The binder covers a patch of a PaaI family thioesterase from Eubacteriales, made of several β-strands and their adjoining loops. The binder is a nanobody, numbered sequentially along its chain rather than by an antibody scheme. Every structure and binding outcome here is computed, not measured.

Target sequence: MVDLNLLEAGNVWKFIGMEIVRNSEGRPGVQVINTNNLRQVYGAMHGGIISMAVDAAGAVVVNEHVGRDFAVSTVELKVNYLLPVIDSDIVVYAKIVKKGKRLMVTTVEVLDNMANIVAVGIVTYIVKPIDNSSK

Starting nanobody: QVQLVESGGGLVQAGDSLRLSCAASGRTVFIEAMGWFRQAPGKERERVASIELTGDSTDYADSVKGRFTISRDNAKRTLYLQMNTLKPEDTAVYYCAAYGLRNKVYWGQGTQVTVSS

The predicted pose of the binder on its target:
Amino acid sequence: MVDLNLLEAGNVWKFIGMEIVRNSEGRPGVQVINTNNLRQVYGAMHGGIISMAVDAAGAVVVNEHVGRDFAVSTVELKVNYLLPVIDSDIVVYAKIVKKGKRLMVTTVEVLDNMANIVAVGIVTYIVKPIDNSSK
Amino acid sequence: QVQLVESGGGLVQAGDSLRLSCAASGRTVFIEAMGWFRQAPGKERERVASIELTGDSTDYADSVKGRFTISRDNAKRTLYLQMNTLKPEDTAVYYCAAYGLRNKVYWGQGTQVTVSS
């Protein structure tokens, strides 16, 4: 299993208050606490923050799937913003929908605190072996 | 900091229907599931129905299956319990519950349902 604590320790994750959470079934997701610094000029959570959480949630699921012997990088991210996030945090869950040799495709749902779907995304990751052997 | 307020209880005759409502207000936290519990005099509080807010999966106690329906509206700030074909044994205080992360549970104050024969 990849050390998901390294993802949470990242400076950007700490800066926006992004953490890994698990539901009652143990499924991993990403939560962003909606602090004032994350809001756009009209008071809703900035779409860029939501997009970072979408990318992170996919990365968590892909890293958990491929394990410590692979590096994971985002190739492409698309997000559709469906509802404004005003007085709510977000929790984001991803699902792998395609497992290629080098590419993983995920779909992502962004939920507010009442589990309304506030955004959806699709994210493509490239996975590459980390050479842990001398050969 | 979530506050849950139940309404819709009352006195009814056996065979009647009631619809309970639970309004959620206050500072929001993530809620992964909500449910209805009941407590009759001298009895332990028991689960009646629950709904997982991701995917809308529902679950019911055997004693109410087919008679009670849990649901929520599109705004998802209100939980409902439709109670059909009420029986005297359904008499209880009904409580709304919301389940946050890490097993945090928020309770309402309860609403009385009394079913006379």

The starting design has no reliable modelled pose and serves as the initial running best. Each mutant is built on the running best and compared with it. Edits always refer to the binder.

Combining F30I in CDR1 with E52Y, L53S and T54V in CDR2 is predicted to hinder binding. The edits remove a charge and move aromatic bulk between the loops, but neither design settles on the target, so contacts offer no explanation.

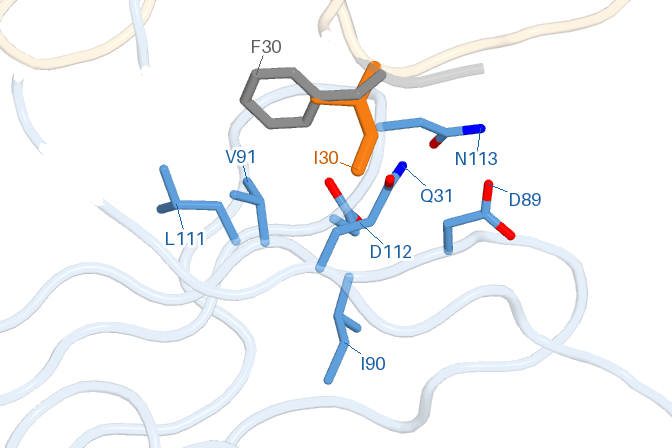
F30I near target V91, L111 and N113, with the old side chain in gray, the new one in orange and target residues in blue. Each close-up shows one of several predicted models, with close polar atoms joined by dashes; the discussion ignores those that don't recur across predictions.

With V29L in CDR1 and L53V in CDR2, the binder plausibly binds worse in the model. Both edits resize an aliphatic side chain, and the pose remains uncertain.

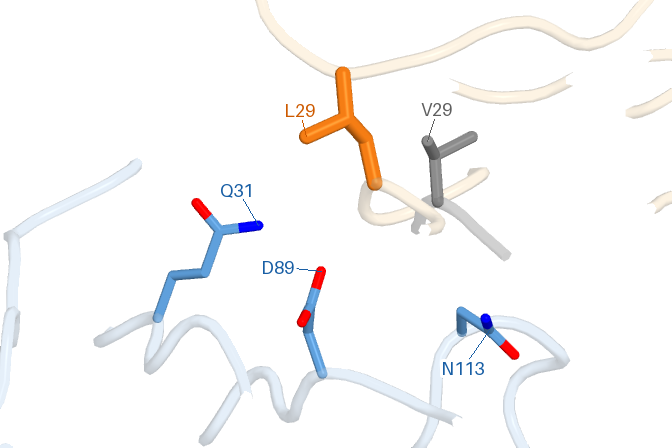
V29L near target Q31, D89 and N113.

The V29N, F30R mutant loses predicted affinity. Neighbouring hydrophobic residues in CDR1 turn polar and charged, again without a dependable pose to interpret.

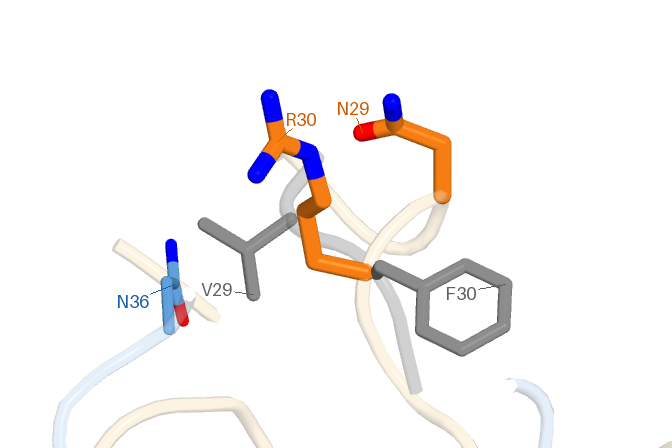
F30R and V29N near target N36, with the old binder overlaid on the new pose.

If T28I, F30Y and E32R are made in CDR1, along with T54N in CDR2, the binder is expected to bind worse. The edits include a charge reversal, but the pose stays unresolved and none can be singled out.

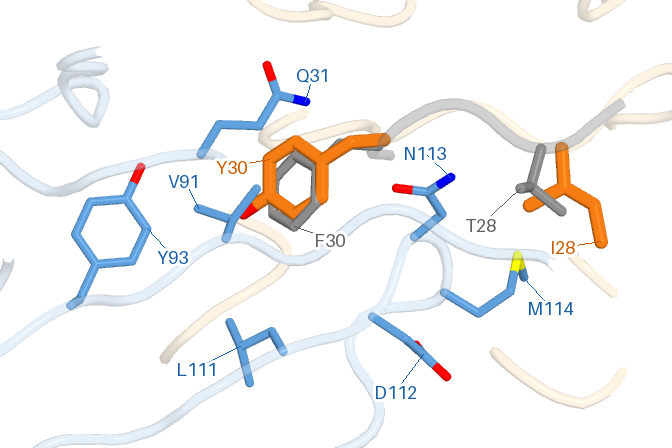
F30Y and T28I near target V91, Y93, L111 and N113.

For this binder, R102Q in CDR3 is predicted to help binding. A credible pose appears, in which Q102 pairs backbone to backbone with target R22 and also hydrogen-bonds to that backbone through its side chain. Glutamine's neutral amide suits an exposed strand edge, and losing the arginine may relieve repulsion from R22. This mutant becomes the running best.

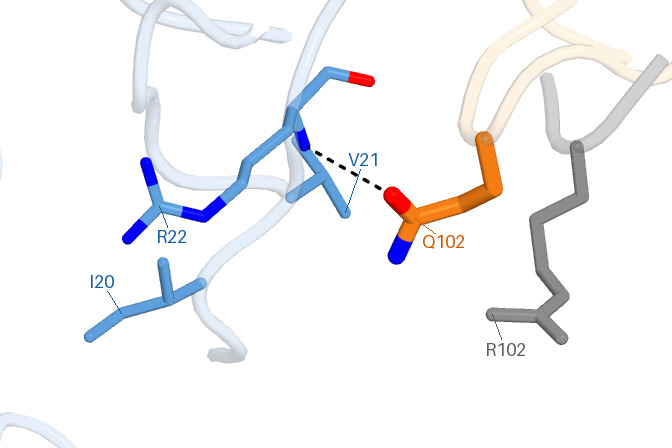
R102Q beside target I20, V21 and R22.

With E32I in CDR1 and N103D in CDR3, modelled binding is far worse. Binder E32 hydrogen-bonds to both the backbone and side chain of target S24, while N103 only grazes that serine. The mutant has no reliable pose. Isoleucine's side chain cannot make those bonds, so E32I is the likelier cause, though it is not tested alone.

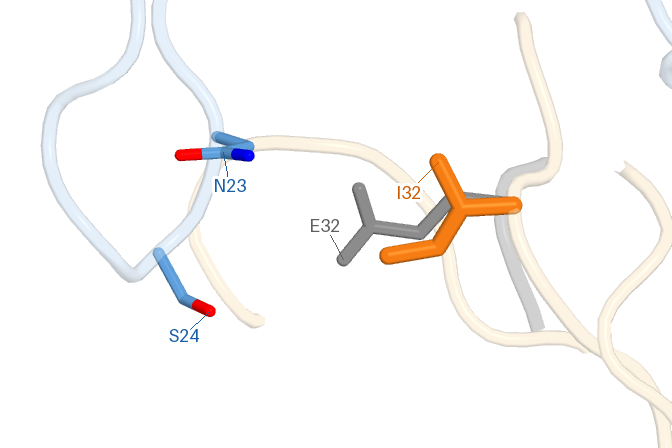
E32I beside target N23 and S24.

The L101F mutant keeps roughly the same predicted affinity. In CDR3, leucine rests against target V21, and the larger ring also reaches R22 and V91. This largely hydrophobic spot seems to accept either residue without rewarding extra bulk, and L101 stays.

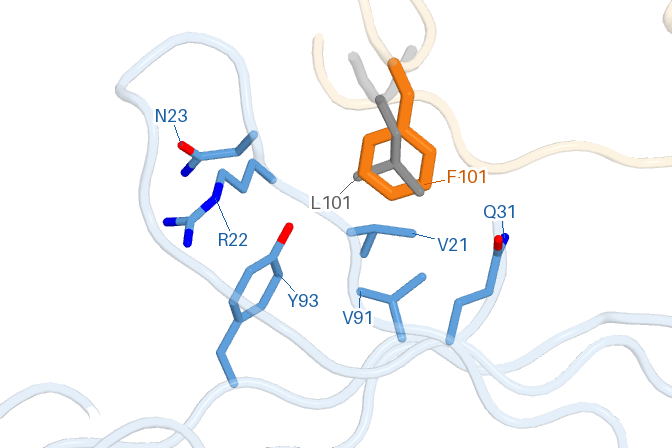
L101F near target V21, R22 and V91.

If V29P and E32F are made in CDR1, the binder is expected to bind far worse. The defined pose disappears, along with V29's faint contact with target N113 and E32's bonds to S24. Phenylalanine cannot replace those bonds, and proline may distort the loop, so either could be responsible.

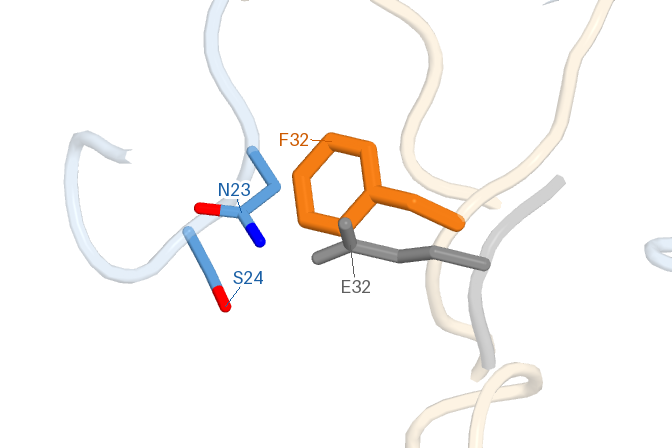
E32F beside target N23 and S24.

Pairing V29P with L101V is predicted to hinder binding severely. The pose is lost even though E32 is retained. The shorter valine may fall short of target V21, where L101 sits, although a proline in CDR1 is common to this mutant and the previous one and could explain both.

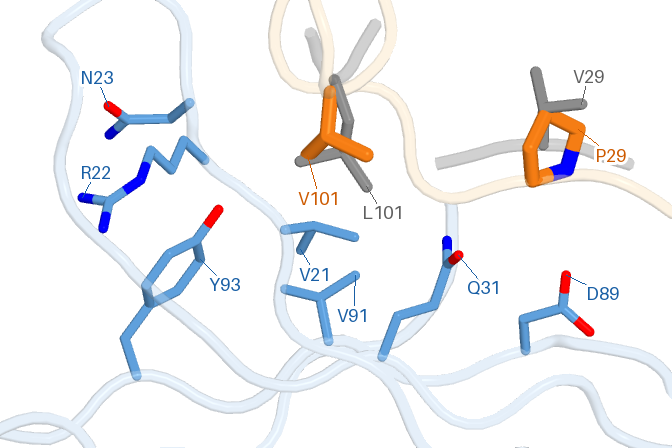
L101V and V29P near target V21, D89 and V91.

With N103S in place, modelled binding is about the same. Asparagine only brushes target S24 and serine makes no lasting contact, suggesting that this CDR3 position contributes little. The edit is not kept.

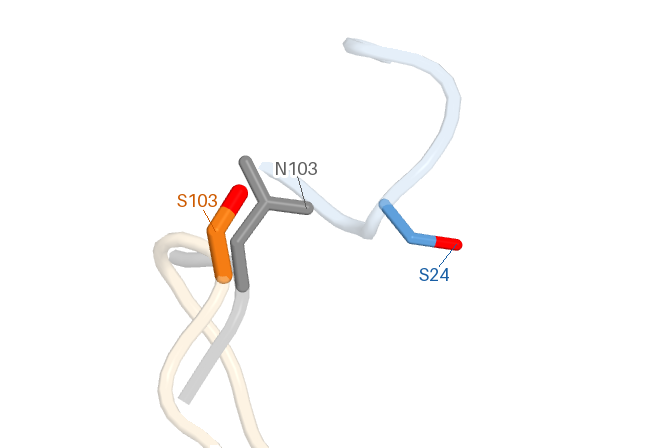
N103S near target S24.

The G55H mutant gains predicted affinity. In CDR2, glycine has no stable contact, whereas histidine just reaches target E109, a suitable acidic partner. Elsewhere, binder F30 now meets target A115, and binder T54 hydrogen-bonds to the A115 backbone and lies against I117. The benefit may come mostly from seating the loops better. This becomes the running best.

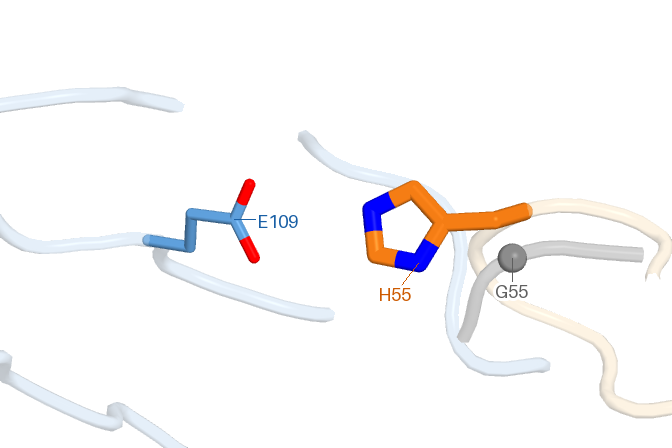
G55H near target E109.

If F30Y and E32D are made in CDR1, the binder is expected to bind better. Tyrosine keeps phenylalanine's packing against target V91, L111, N113 and A115, and its backbone bond to N113. Aspartate bonds to both the side chain and backbone of S24 and adds contact with N23. In CDR3, Y99 now meets target S24, while Q102 gains packing on V21 and renews its side-chain bond to the R22 backbone. The shorter acid may draw the binder closer, but its effect is not isolated. Both edits enter the running best.

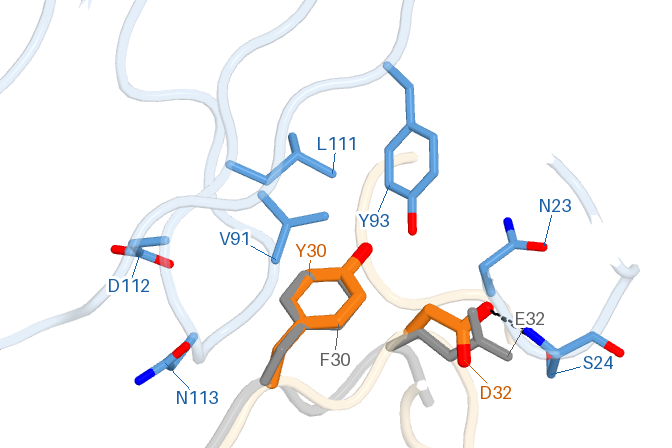
F30Y and E32D near target N23, S24, V91, L111 and N113.

Making Y30F together with T54Y is predicted to hinder binding. Position 30 loses contact with target A115. Y54 bonds to target E109 and packs against E109, L111 and I117, but gives up threonine's bond to the A115 backbone, and binder H55 loses the hydrogen bond it has by now formed with E109. Binder L101 shifts from target V91 toward N23 and Q31, and binder E52 comes close to the like-charged target E25. The bulky Y54 may displace the binder, though the reversal at position 30 could also contribute.

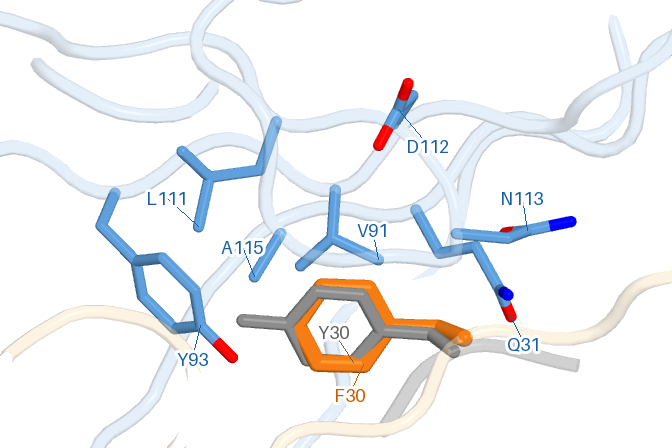
Y30F near target V91, L111, N113 and A115.

With R27F, Y30A and I31V in CDR1 and N103D in CDR3, the binder plausibly binds better in the model. R27 has no lasting contact, whereas F27 lies against target M114, a good partner for an aromatic ring, and bonds through its backbone to N113. A30 gives up packing on V91, L111 and A115 but keeps its contact and backbone bond with N113. V31 preserves the backbone pairing with N113, D103 makes no stable contact, and binder L101 gains target N23. No edit can take sole credit, but a ring at position 30 appears dispensable in this setting. All four enter the running best.

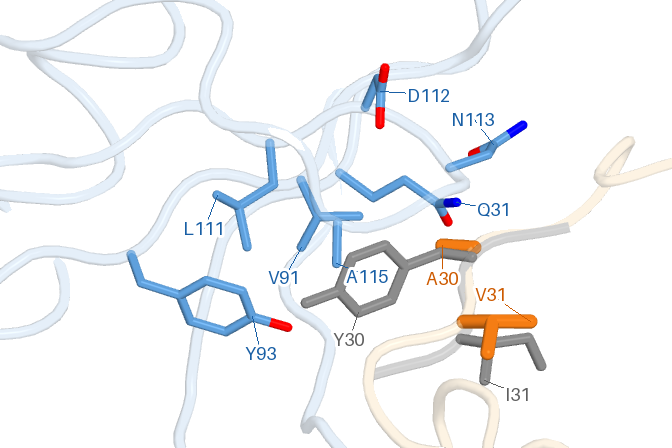
Y30A and I31V near target V91, L111, N113 and A115.

The T28V, V29L mutant loses much of its predicted affinity. Before and after, position 28 only skims target D89 and N113, and position 29 skims N113, so contacts do not explain the drop. These residues may instead shape CDR1 for its neighbours' backbone bonds.

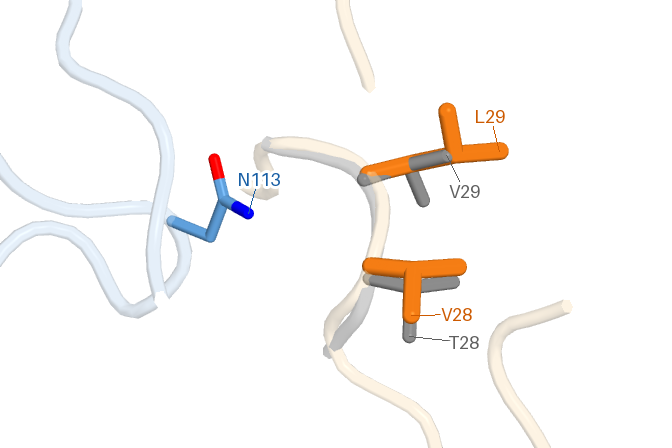
T28V and V29L near target N113.

If Y99H is made in CDR3, the binder is expected to bind about equally well. Either ring rests against target S24, suggesting that a flat side chain is enough. Y99 stays.

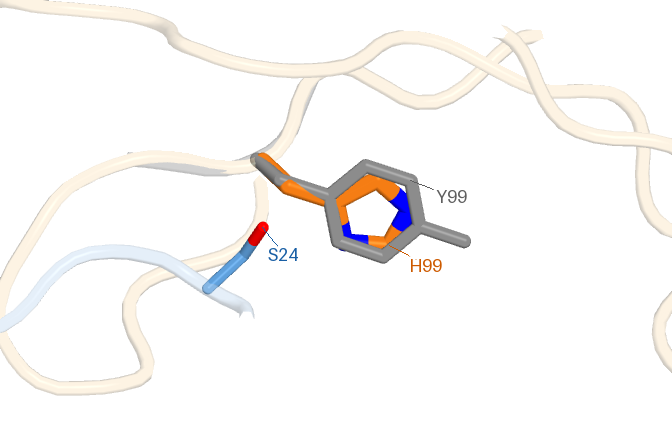
Y99H beside target S24.

The best design overall carries R27F, F30A, I31V, E32D, G55H, R102Q and N103D. It is predicted to bind far better than the start, with a confidently modelled interface.

Final nanobody: QVQLVESGGGLVQAGDSLRLSCAASGFTVAVDAMGWFRQAPGKERERVASIELTHDSTDYADSVKGRFTISRDNAKRTLYLQMNTLKPEDTAVYYCAAYGLQDKVYWGQGTQVTVSS

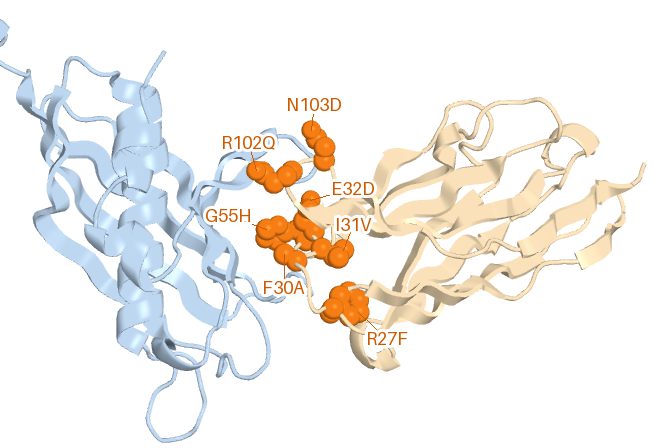
The final complex, with the target in pale blue, the binder in pale orange and side chains that differ from the start as orange spheres.

The predictions favor a binder that hydrogen-bonds to both sides of this patch. On one side, neutral Q102 engages the backbone of target R22, and an acid at binder position 32, aspartate in the best design, holds target S24. Next to these, position 101 suits leucine or phenylalanine against target V21, and position 99 suits tyrosine or histidine against S24. Position 103 appears tolerant.

On the other side, the backbones of binder residues 27, 30 and 31 bond to target N113, with small side chains sufficing at 30 and 31. Binder F27 and framework R77 pack against target M114, and framework N74 bonds to target N116. In CDR2, compact T54 meets the target's A115 backbone and I117, while H55 pairs with E109.

The predictions disfavor arginine at binder position 102. Less certainly, since these edits only come in combinations, they argue against hydrophobic residues at 32, a bulky ring at 54, valine at 101, and replacing T28 or V29, especially with proline at 29.